# Design review: a minibinder for a DNA repair methyltransferase

The target is methylated-DNA--[protein]-cysteine S-methyltransferase from Actinomycetes.

Target sequence: MEVFKQTREWLAAYFAGEHPGLAAAPALRPNGTPFQREVWNLVAEIPYGETMSYGELAAELAERRGGGCMAAQAVGGAVKRNPITIIVPCHRVVGAGRSFGGYGGRLDIKAALLEHEGVDLSRFDL

Starting binder sequence: QTEAERRVRLAVRIFLLILSHMLDDLDDDPNPSLEFLIYIWITLEEAYRLAREQLEKYPDPEKFKKDRKLLDRARKSFLRRMRRYFRRRLRQ

Modelled complex:
Amino acid sequence: MEVFKQTREWLAAYFAGEHPGLAAAPALRPNGTPFQREVWNLVAEIPYGETMSYGELAAELAERRGGGCMAAQAVGGAVKRNPITIIVPCHRVVGAGRSFGGYGGRLDIKAALLEHEGVDLSRFDL
Amino acid sequence: QTEAERRVRLAVRIFLLILSHMLDDLDDDPNPSLEFLIYIWITLEEAYRLAREQLEKYPDPEKFKKDRKLLDRARKSFLRRMRRYFRRRLRQ
């Protein structure tokens, strides 16, 4: 009951153009592997109106694990499987440089959410 | 295109796109959790509320008449589908 009230309030704020942060986010626990949940936790840290590349996400994850290499492709797979979209903002994960990146064939909603957040889409090759 | 017009088009587009993708996710899940169903319901209702608010704020009611009809029809269809999913879930 409380988690659904928090979910409604967070989403209402988001769609209103407010910047609800991670601290106000509902405690939804999506089913996933430990790796997937680790990726989703990092994605949840990307601020409203900002983006992070798959490579940057992989590098950050590798650093938090004590170094080494992490394949951007493995991270991309986990980002694609996010079941709690918008609250875990996978639409904010883009490709390197001007690459918009994939979104499991959902580039239309990715673009719409980023536009809602005020991101200038002309910086991408769409 | 005015800023108000842009806001209406974007809000309607966001609702319709979220609806399409979330219903596809439900169709691909043979046993969706109650938590997931409620999350989808809330997300779609809040996206609908934004779109209706932008339409109601827009000064010319005739400009987006077709969009309003599409939005309201799509919401009725989604509510009917969600009630069916909840009934099926509660029988377990």

The structures and binding effects described here may be plausible, but all are computed predictions and none has been measured.

## Trial 1: F15M

The binder's F15, on helix 1, has no steady contact with the target. With methionine in its place, the design is far less likely to bind, by the model. The variant cannot be placed on the target with any confidence, and lost contacts cannot explain why. The ring may support the binder's own fold. The starting design remains the parent, the design on which the next swap is made.

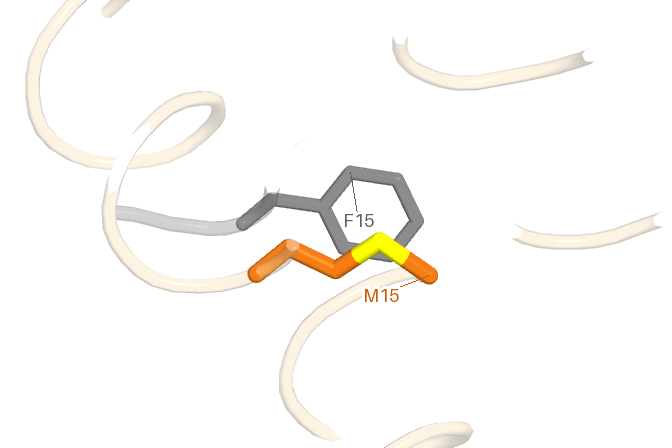
F15M on the binder, with the old side chain in gray and the new one in orange; target residues, blue in these close-ups, are too distant to appear here. The close-ups each come from a single predicted structure, whose polar contacts are dashed; the text counts only contacts that most of the models share.

## Trial 2: Y39H

On helix 2, the binder's Y39 rests against the target's loop residues I84 and I87 and hydrogen bonds with T85, including its backbone. The predicted effect of histidine here is neutral. H39 keeps I84, I87 and the backbone bond but gives up the other bonding to T85, while binder E46 loses touch with target R8. A smaller ring that can still donate a hydrogen bond seems an adequate substitute. The parent keeps Y39.

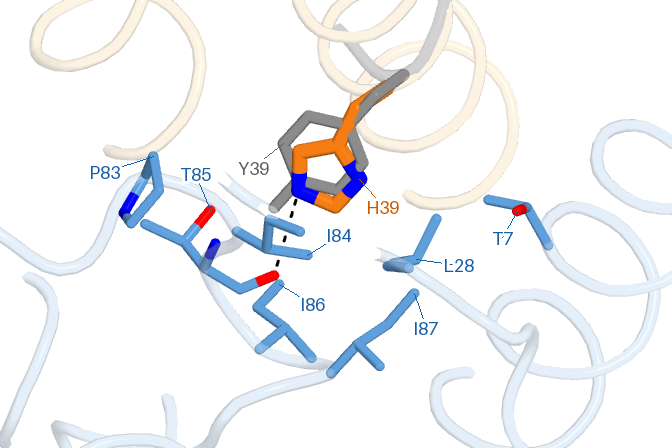
Y39H on the binder, with target T7, L28 and the loop from P83 to I87.

## Trial 3: T43N

The binder's T43, on helix 2, only grazes the target's L11, F15 and I86. Swapping it for asparagine is predicted to diminish binding sharply, and no reliable bound arrangement emerges. Those target neighbors are all hydrophobic, so a likely reason is that the more polar amide is buried without hydrogen bond partners. Light contact evidently does not make a position free to change. The swap is dropped.

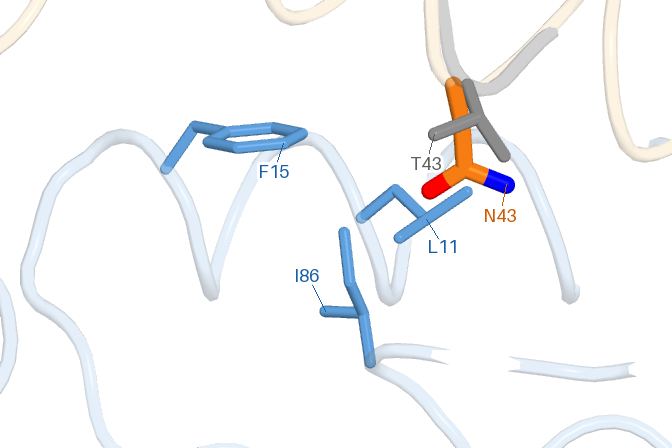
T43N beside target L11, F15 and I86, with the variant overlaid on the parent's pose.

## Trial 4: H21M

From helix 1, the binder's H21 hydrogen bonds to target R106 and D108 and leans against R106 and I109. The methionine variant is about as likely to bind as the parent, by the model. M21 loses the hydrogen bonds but touches target T85, R106 and I109. Elsewhere, binder D24 gains a salt bridge to target R106, and binder Y39 reaches target T7 while losing some hydrogen bonding to T85. These gains and losses may cancel, and H21 stays.

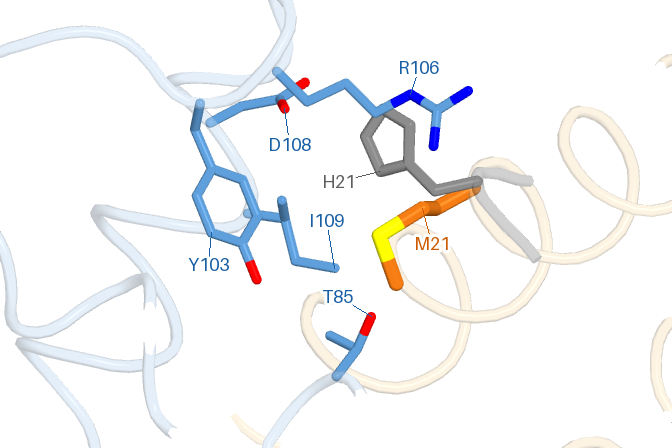
H21M on the binder, among target T85, Y103, R106, D108 and I109.

## Trial 5: Y39V

This swap replaces the binder's Y39 ring, which meets target I84 and I87 and hydrogen bonds to T85, with a short, branched side chain. Predicted binding is essentially unchanged. V39 touches target L28 in place of those loop residues, and binder F36 picks up target P83. The new hydrophobic contacts may compensate, which suggests that neither the ring nor its hydrogen bonds are essential. The swap is not carried forward.

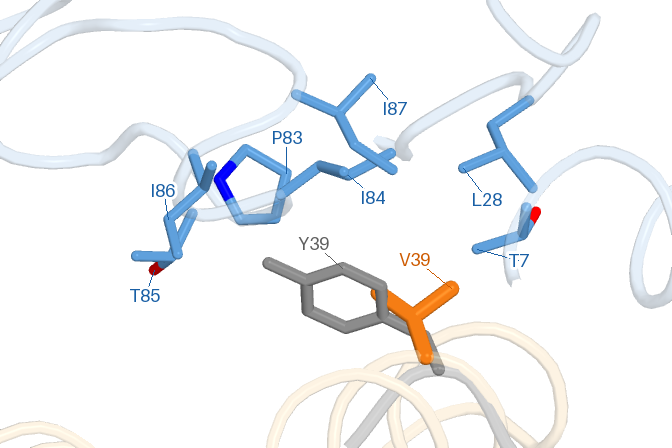
Y39V on the binder, shown with target T7, L28 and residues P83 through I87.

## Trial 6: L50Y

The binder's L50, farther along helix 2, lies against the target's F15. Tyrosine at this position is predicted to boost binding. Y50 holds on to target F15 and extends to A16, so the larger ring probably covers more of this hydrophobic stretch of helix. Other contacts shift too: binder Y39 gains target T7 and L28 and loses part of its hydrogen bonding to T85, while binder E46 leaves target A12. The L50Y design becomes the parent.

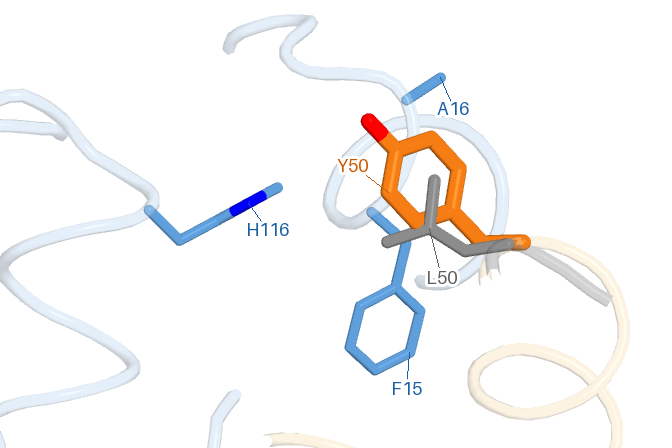
L50Y on the binder, near target F15, A16 and H116.

## Trial 7: M22Y

The binder's M22, on helix 1, makes only glancing contact with target T85. With tyrosine here, the design is no more or less likely to bind, by the model. Y22 does form a hydrogen bond to T85. Polar groups must shed water to pair with each other, and that cost may offset the new bond. The parent retains M22.

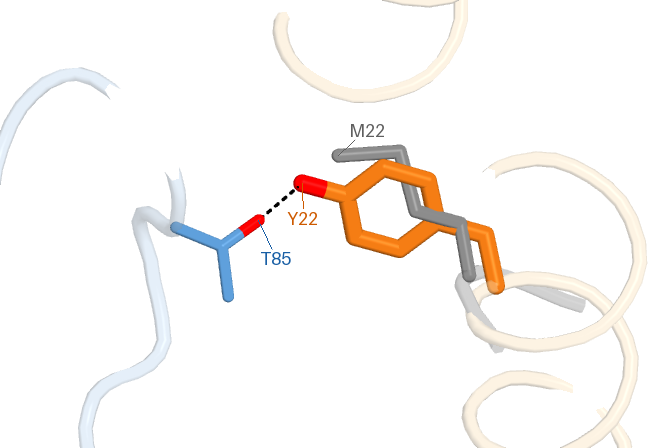
M22Y on the binder, next to target T85.

## Trial 8: I18L

In the parent, I18 on helix 1 sits against a hydrophobic cluster formed by the target's F15, I86 and I109. The predicted effect of swapping it for leucine is positive. L18 touches the same residues, so the contacts alone do not explain the gain. Leucine favors helices more than isoleucine does, and its branch lies farther from the backbone, which may give a better fit. The swap is kept, making the parent L50Y+I18L.

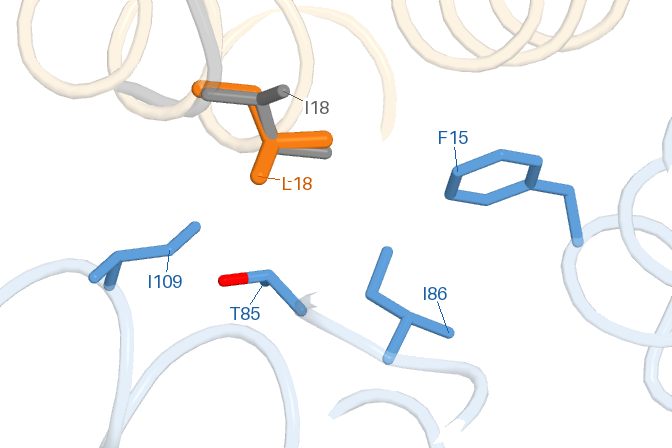
I18L on the binder, with target F15, T85, I86 and I109.

## Trial 9: L18P

The binder's L18, in contact with target F15, I86 and I109, is now changed to proline. This design is much less likely to bind, by the model, and no dependable complex is predicted. Proline lacks the backbone hydrogen that a helix needs for its internal bonding, so it probably distorts helix 1 as well as removing bulk from the hydrophobic cluster. L18 stays in the parent.

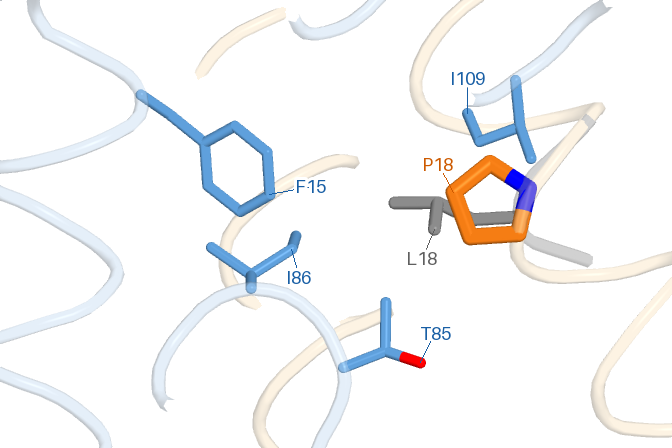
L18P superimposed on the parent's pose, with target F15, T85, I86 and I109.

## Trial 10: I42V

On helix 2, the binder's I42 nestles against F4, T7 and R8 of the target's first helix. Shortening it to valine has a neutral predicted effect. V42 reaches the same residues, while binder Y50 gains target H116 and binder Y39 loses target T7 and L28. The smaller branched side chain appears sufficient, perhaps with a slight settling of the helix. The parent is unchanged.

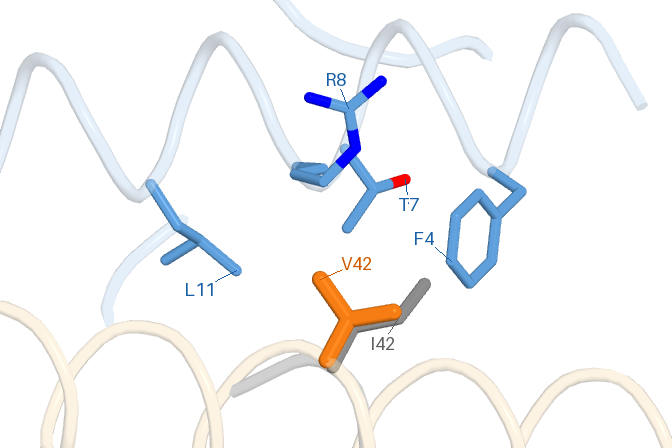
I42V on the binder, facing target F4, T7, R8 and L11.

## Trial 11: I38M

The binder's I38, a turn earlier on helix 2, contacts the target's F4. Methionine is predicted neither to boost nor to diminish binding. M38 meets the same ring and adds no new partner, which suggests that this spot does not require a precise side chain shape. The parent keeps I38.

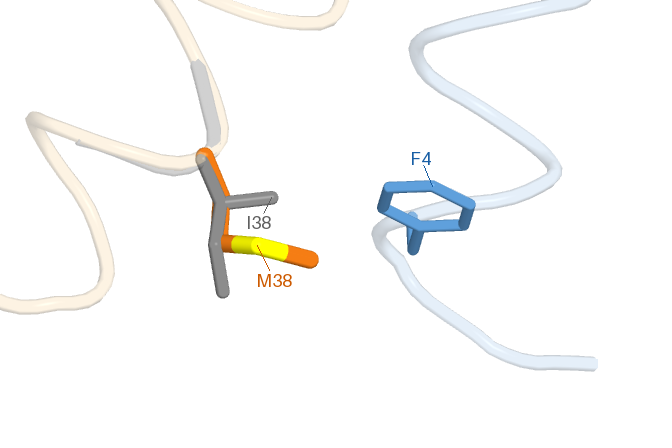
I38M on the binder, alongside target F4.

## Trial 12: E35D

In the current parent, E35 near the start of helix 2 only brushes the target's F4. The aspartate variant is about equally likely to bind, by the model. D35 keeps the negative charge on a shorter side chain and has no lasting contact with the target. The faint touch on F4 probably contributes little. The swap is not adopted.

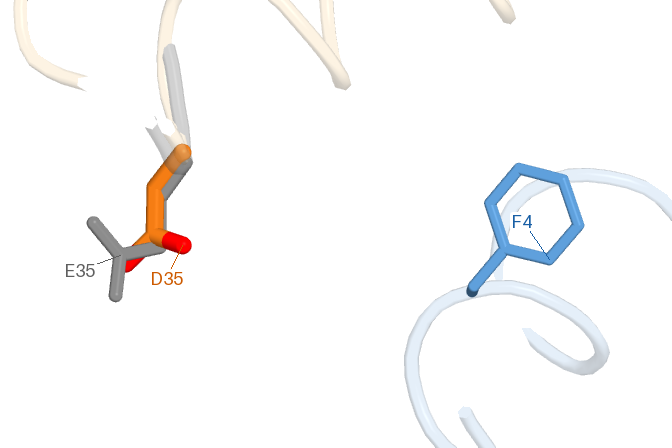
E35D on the binder, with target F4.

## Trial 13: M82F

The binder's M82 lies on helix 3 and makes no consistent contact with the target. The predicted effect of phenylalanine is negligible. F82 also stays clear of the interface, and the binder presumably accommodates the ring without disturbing the helices that face the target. M82 remains in the parent.

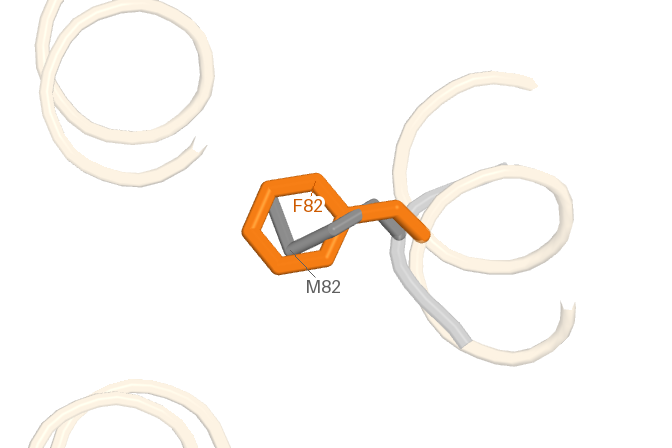
M82F on the binder, with no target residue near enough to be drawn.

## Trial 14: E35L

Here the binder's E35, which skims target F4, is swapped for hydrophobic leucine. Predicted binding stays about level. L35 makes fuller contact with F4, as suits a nonpolar side chain beside an aromatic ring. Since neither losing this contact with aspartate nor strengthening it with leucine changes the outcome, position 35 is probably peripheral. The parent keeps E35.

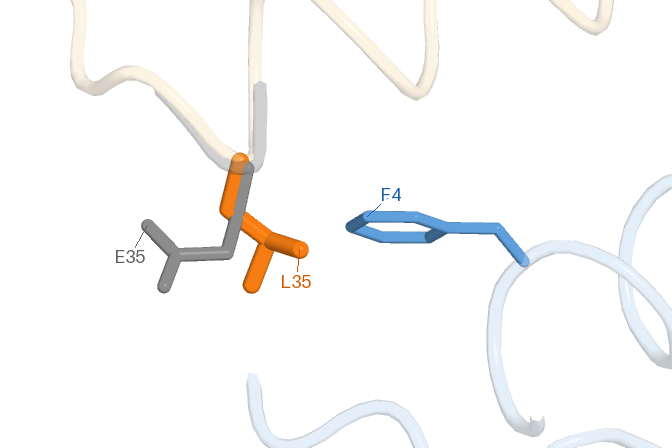
E35L on the binder, shown with target F4.

## Trial 15: H21Y

In this parent, the binder's H21 lies against target R106 and I109 and hydrogen bonds to D108. Tyrosine leaves the design about as likely to bind, by the model. Y21 preserves all of those interactions and also presses against D108. Histidine, methionine and tyrosine all touch R106 and I109, so covering that surface may matter more than any particular hydrogen bond. H21 is retained.

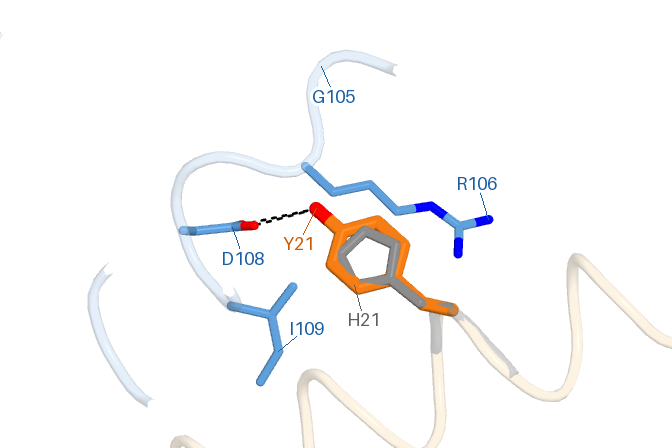
H21Y on the binder, beside target G105, R106, D108 and I109.

## Trial 16: Y39F

The binder's Y39 now touches target T7, L28, I84 and I87 and hydrogen bonds to the backbone of T85. Phenylalanine, which lacks only the hydroxyl, has a neutral predicted effect. F39 loses the hydrogen bond and I87 but sits against T7, L28, I84 and T85. As with valine, nonpolar contact seems able to stand in for the bond. The parent stays as it is.

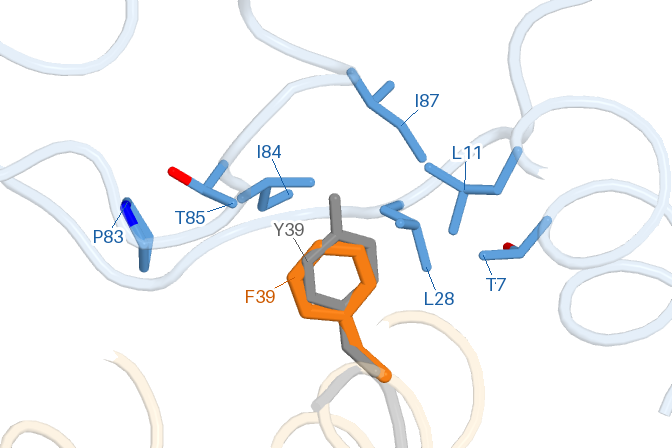
Y39F on the binder, among target T7, L11, L28, P83, I84, T85 and I87.

## Trial 17: I38E

This swap puts a charged glutamate in place of the binder's I38, which rests on target F4. It is predicted to make little difference to binding. E38 has no stable target contact, so the interaction with F4 from this position appears dispensable. Glutamate may simply turn toward water while binder I42 continues to cover F4. The swap is not carried forward.

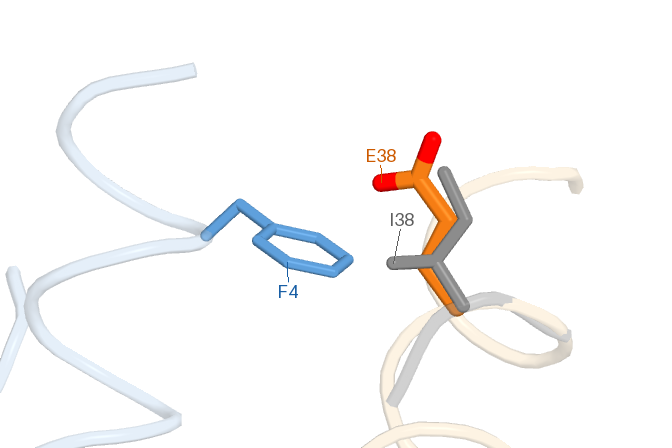
I38E on the binder, with target F4.

## The best design and what this target wants

The best design is L50Y+I18L. It is more likely to bind than the starting design, by the model, and its interface is predicted with confidence.

Final binder sequence: QTEAERRVRLAVRIFLLLLSHMLDDLDDDPNPSLEFLIYIWITLEEAYRYAREQLEKYPDPEKFKKDRKLLDRARKSFLRRMRRYFRRRLRQ

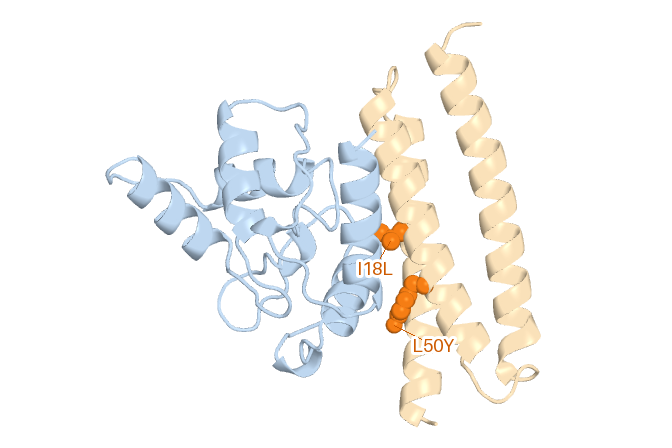
The whole final complex, with the target in pale blue, the binder in pale orange and the side chains changed by L50Y+I18L as orange spheres.

The predictions favor a pair of binder helices that cover the hydrophobic surface around the target's F15. Leucine is preferred to isoleucine at binder position 18, against target F15, I86 and I109, and tyrosine is preferred to leucine at position 50, against target F15 and A16. Binder E46 and A47 also meet this patch. Along helix 1, the nonpolar L10, I14 and L17 follow the target helix from D108 to H116, flanked by salt bridges from binder R6 to target E115 and from binder D25 to target R106. None of these supporting positions is varied, so their value is inferred from the modelled structure alone.

Other interface positions allow more choice in the predictions. Binder position 21 accepts histidine, methionine or tyrosine over target R106 and I109. Position 39 accepts tyrosine, histidine, phenylalanine or valine, and position 42 is served by either isoleucine or valine. Positions 35 and 38, near target F4, tolerate both acidic and nonpolar side chains, and an added hydrogen bond from position 22 brings no predicted gain. Each of these swaps is tested singly, so they may not all be tolerated together.

The predictions strongly disfavor proline at binder position 18, asparagine in place of T43 beside the hydrophobic patch, and methionine in place of the binder's own F15. They favor keeping helix 1 unbroken and retaining binder F15 and T43, even though these residues have little or no contact with the target.